Mutations in a minibinder against a fungal protein kinase domain-containing protein

The target was a fungal-type protein kinase domain-containing protein from Polyporaceae.

Target sequence: MAISADAFENGYLLQPGTIFAALCDTGDLGKYHWLLYLCITRRTGYKFHATNQMGSIPWKYEYGPWDGPQSQRCITLTPIGRVEDWGVRSPQACVDDLHSILRNIPLTTPAVDKTTHDRFTCRTWFRAAIRKMDGMQKYVQCPDVDMLEEKLAKMAMAAELMNARDNALANPPTRIMKPTEFAAAWD

Starting binder sequence: SDLSEEHRRVALRYLDRADRAADRGDIDRAIELLGELRDYFKRAGLDIDYDLMVLVYRRARSVRSKNLIGLIVFGLEVIFSGTASEYFVN

No experiments informed this work; all structures and effects on binding were computational predictions.

The first variant combined F80D and G82Q. Binder F80 had only grazed target R165, and G82 lay at the edge of target M162 and R165. With these mutations, predicted binding became much worse, and no reliable pose emerged. Such marginal contacts did not explain the loss, and neither mutation could be blamed alone.

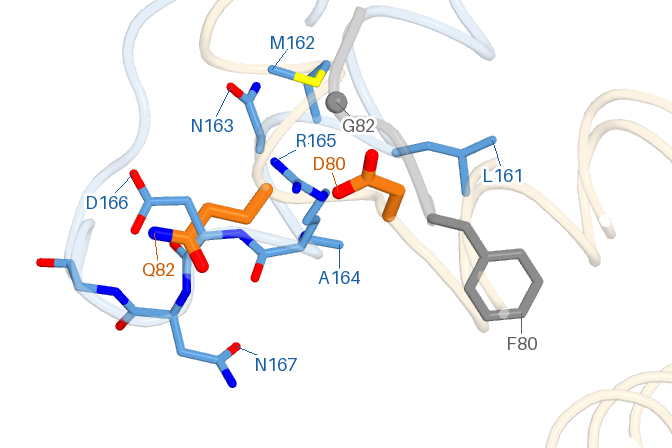
F80D and G82Q laid onto the earlier pose near target M162 and R165, with old side chains gray, new ones orange and target residues blue. Only one of the repeated predictions is pictured each time, with dashes for its possible hydrogen bonds; the text follows the consensus of the predictions, so the two can differ.

N90S shortened the binder's terminal residue, which had hydrogen-bonded to the backbone of target T174 and I176 and rested against R175 and I176. Predicted affinity worsened sharply. Serine kept hydrogen bonds with R175 and I176 but lost the T174 bond and the packing against R175, while binder V89 and L52 also lost contacts. The longer asparagine was probably needed to span this target loop.

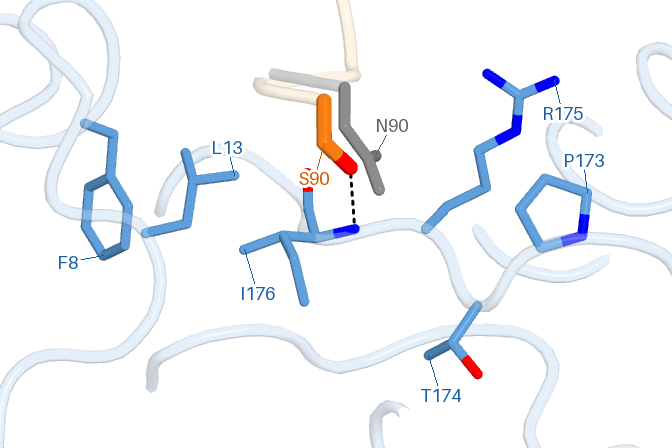
N90S beside target T174, R175 and I176.

G75A added a methyl group in binder helix 4, where glycine had lightly touched target M157 and L161. Once it was in the sequence, expected affinity was far lower, and the complex could not be modelled with confidence. The helix may have approached the target too closely to admit a side chain.

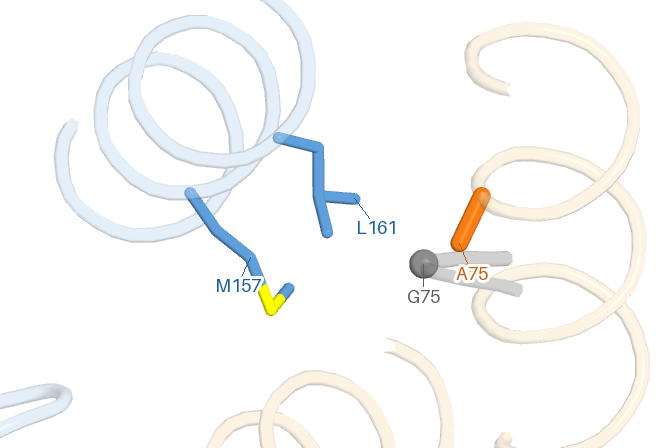
G75A near target M157 and L161.

V56Y and T83V were introduced together. V56, in binder helix 3, had leaned on target L161, whereas T83 had no consistent contact. Built into the incumbent, the pair greatly loosened predicted binding and left no dependable pose. Tyrosine may have crowded L161, although the loss of the threonine hydroxyl could also have mattered.

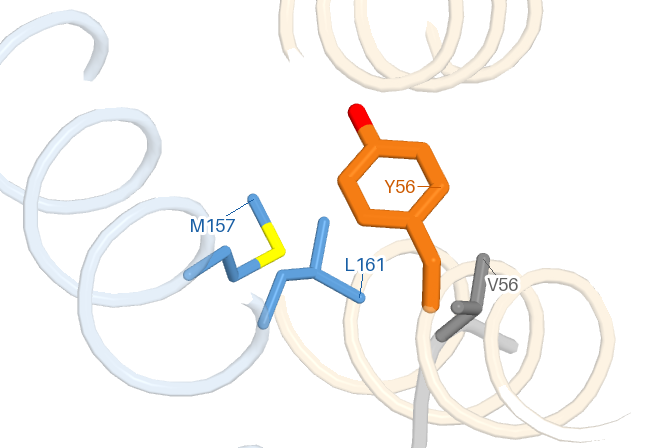
V56Y near target M157 and L161.

R64M removed a charge from a binder loop, where the arginine had lain against the similarly charged target R123. The variant was predicted to lose much of its affinity, and its placement became uncertain. Relief of repulsion should have helped, so the contacts offered no clear explanation.

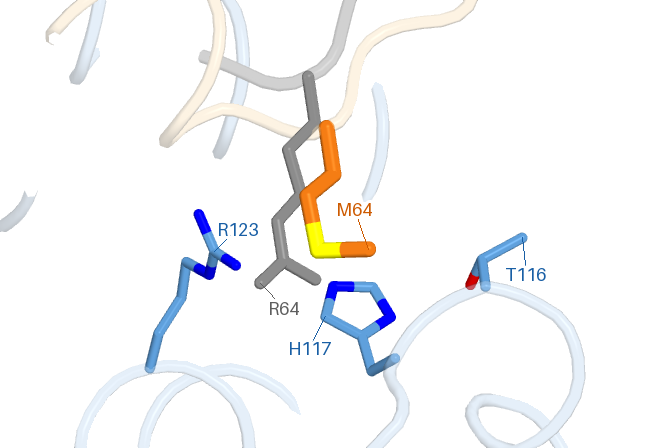
R64M near target T116, H117 and R123.

V78Y enlarged a helix 4 residue that had nestled against target L161 and M162. In this case computed binding became far worse, with no convincing pose. The aromatic ring was probably too bulky for a hydrophobic site that accommodated valine.

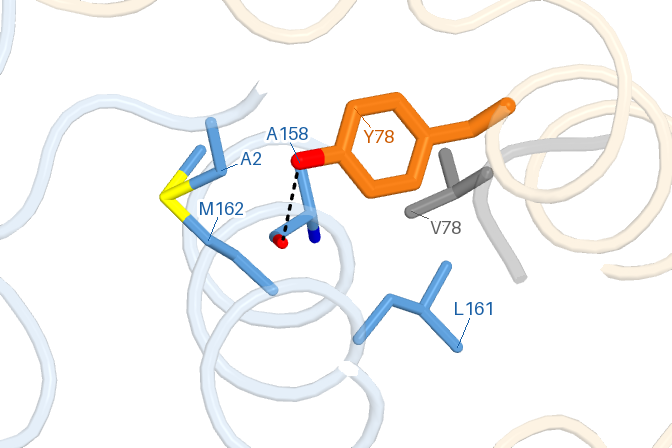
V78Y among target A158, L161 and M162.

The next variant paired R59K with V89S. Binder R59 had formed salt bridges with target D25 and E160, hydrogen-bonded to the L29 and K31 backbone, and touched L29, Y32 and M157. Binder V89 had contacted target L13, I176 and K178 and paired its backbone with I176. Modelled affinity fell steeply, and no pose was trustworthy. Lysine lacks arginine's broad hydrogen-bonding group and serine offers little hydrophobic surface, so either could have been responsible.

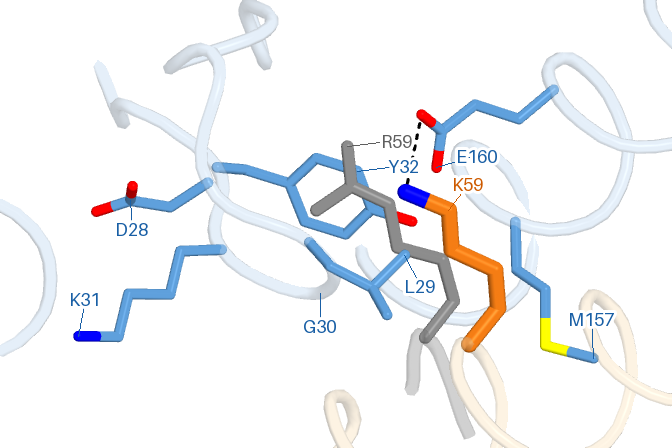
R59K near target L29, K31, Y32, M157 and E160.

F80E returned to the binder phenylalanine that skimmed target R165, this time alone. With glutamate in place, predicted affinity was much lower and the pose was unresolved. Both acidic replacements had thus accompanied large losses despite the nearby arginine, suggesting that the ring supported the binder's own fold or that negative charge was poorly tolerated here.

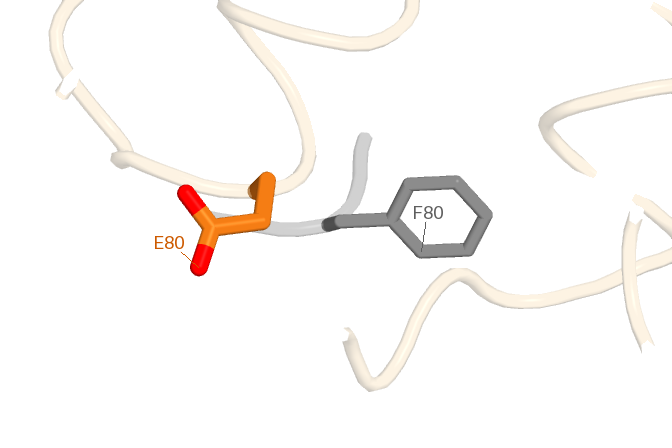
F80E, with no target residue close enough to be drawn.

I79V and A84G each removed a methyl group. Binder I79 had contacted target L161 and hydrogen-bonded through its backbone to R165, while A84 had sat against A158 and M162. Introduced into the incumbent, they tightened predicted binding, and both were carried forward. Valine kept the same interactions, and glycine only brushed its former partners. Binder Y87 gained target A158, and L52 moved from A164 to R165. The smaller residues may have let the binder settle more snugly, but their contributions were not separated.

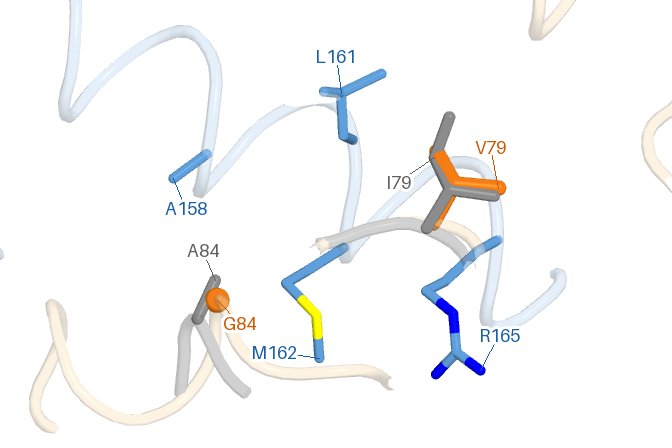
I79V and A84G beside target A158, L161, M162 and R165.

F88M replaced a ring in the binder's tail that had lain among target A159, M162, R175 and M177. This variant lost a great deal of predicted affinity. Methionine reached the same residues as well as A158, although binder Y87 lost its A158 contact. A flexible chain presumably filled the site less well than a flat, rigid ring.

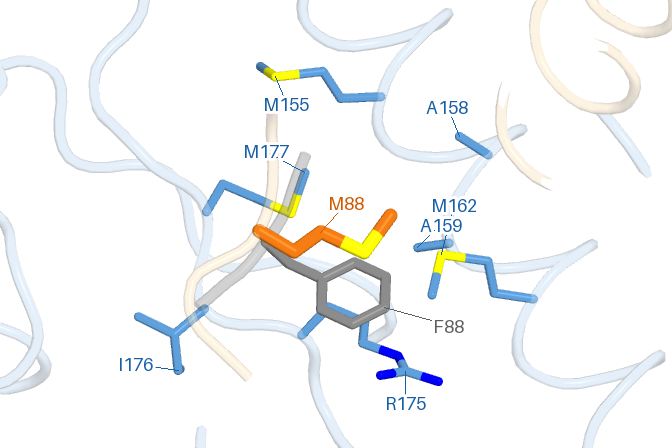
F88M among target A158, A159, M162, R175 and M177.

I48T altered a helix 3 residue with no regular target contact. Here, predicted binding became far better, and the variant became the incumbent. The pose shifted, bringing threonine against target R165, which also gained a salt bridge with binder D49 and a hydrogen bond to the S1 backbone. Binder L52 reached target L161, while L55 left E160 and L161, and R58 left L29. A smaller, polar residue probably allowed this part of the binder to gather around the arginine.

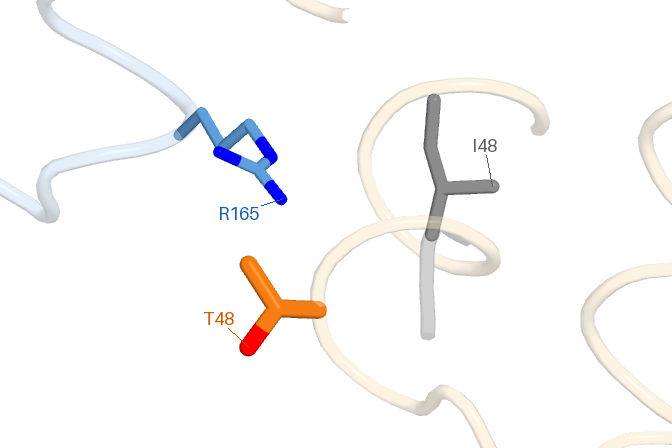
I48T beside target R165, with the old binder laid onto the new pose.

E86A truncated a helix 5 glutamate that by then made only slight contact with target K178. Computed affinity worsened greatly, and no credible pose remained. Attraction to the lysine over a distance may have mattered, but the contact itself was too slight to account for the result.

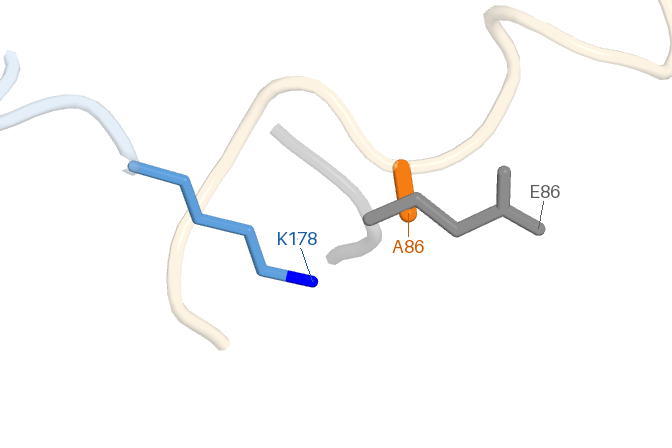
E86A near target K178.

L71I was combined with F80Y. Binder L71 had rested on target A153, K154 and M157, and F80 still grazed R165. Once both were present, expected affinity was far lower. Isoleucine retained only M157, while tyrosine remained peripheral. The pose shifted, restoring some earlier contacts but breaking those of binder T48 and D49 with R165 and of L52 with L161. Branching close to the backbone may have spoiled the fit at position 71, although that mutation was not tested alone.

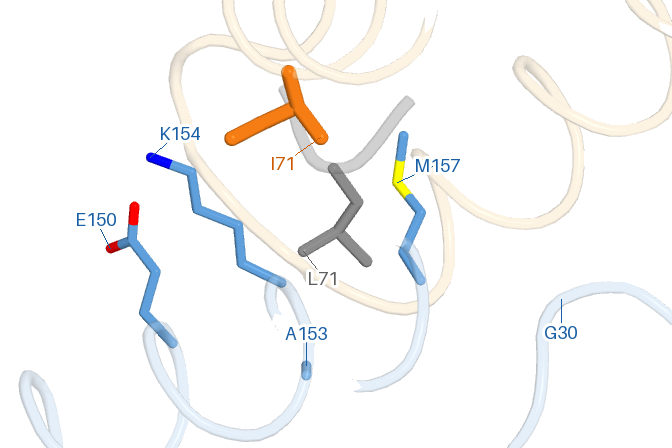
L71I near target A153, K154 and M157.

F80Y was then paired with L52I. Binder L52 had contacted target L161 and R165, with F80 at the fringe of R165. Added to the incumbent, these mutations roughly preserved predicted binding and were not kept. Isoleucine exchanged L161 for A164, binder V56 also lost L161, and tyrosine again scarcely met R165. The apparent tolerance of tyrosine here pointed to L71I as the likelier cause of the preceding loss.

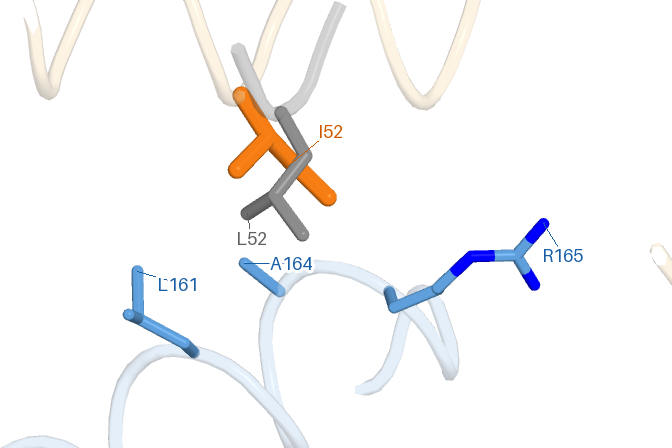
L52I near target L161, A164 and R165.

D49W and V89W introduced tryptophans. Binder D49 had formed the salt bridge with target R165, and V89 had contacted L13, I176 and K178. The variant was predicted to keep about the same affinity, so the incumbent stood. W49 lay against R165, and W89 added target I3 while retaining its other contacts and backbone pairing. Binder L52 lost L161 and R165, and N90 no longer packed against I176. The added aromatic surface may have offset these losses and that of the salt bridge.

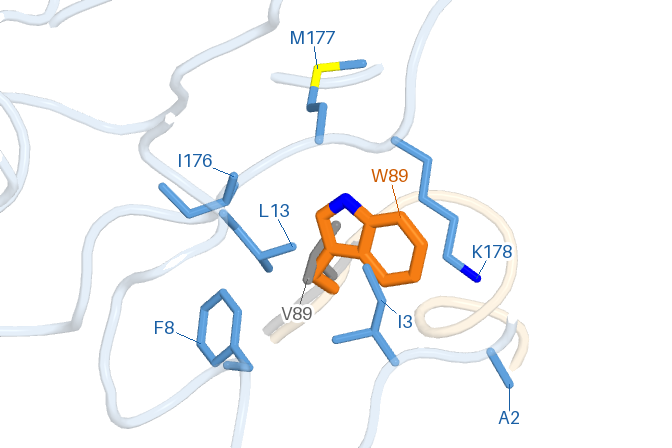
V89W among target I3, L13, I176 and K178.

The best design overall carried I48T, I79V and A84G. It had a confidently modelled interface and was predicted to bind far better than the starting binder.

Final binder sequence: SDLSEEHRRVALRYLDRADRAADRGDIDRAIELLGELRDYFKRAGLDTDYDLMVLVYRRARSVRSKNLIGLIVFGLEVVFSGTGSEYFVN

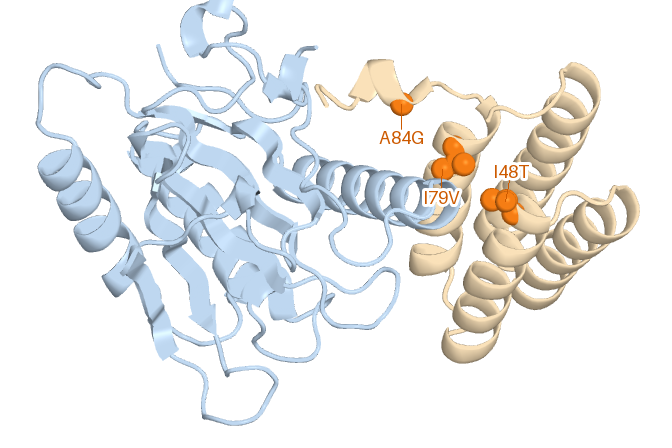
The whole final complex, with the target pale blue, the binder pale orange and the side chains that differ from the start as orange spheres.

The predictions favored a close hydrophobic fit along the target helix from A153 to M162, with leucine at binder position 71, glycine at 75 and valine at 78. Valine at 79 and glycine at 84 were favored as a pair. Target R165 was best served by a small polar threonine at binder position 48, supported by D49 and L52. Along target T174 to K178, the models favored backbone pairing by the binder's tail, an aromatic F88, a hydrophobic residue at 89 and the reach of N90. They also supported retaining binder R64 and E86 and, less directly, V56 and R59 near target L29. The changes to avoid were added bulk at 75 or 78, negative charge in place of the ring at 80, and smaller side chains at 88 or 90.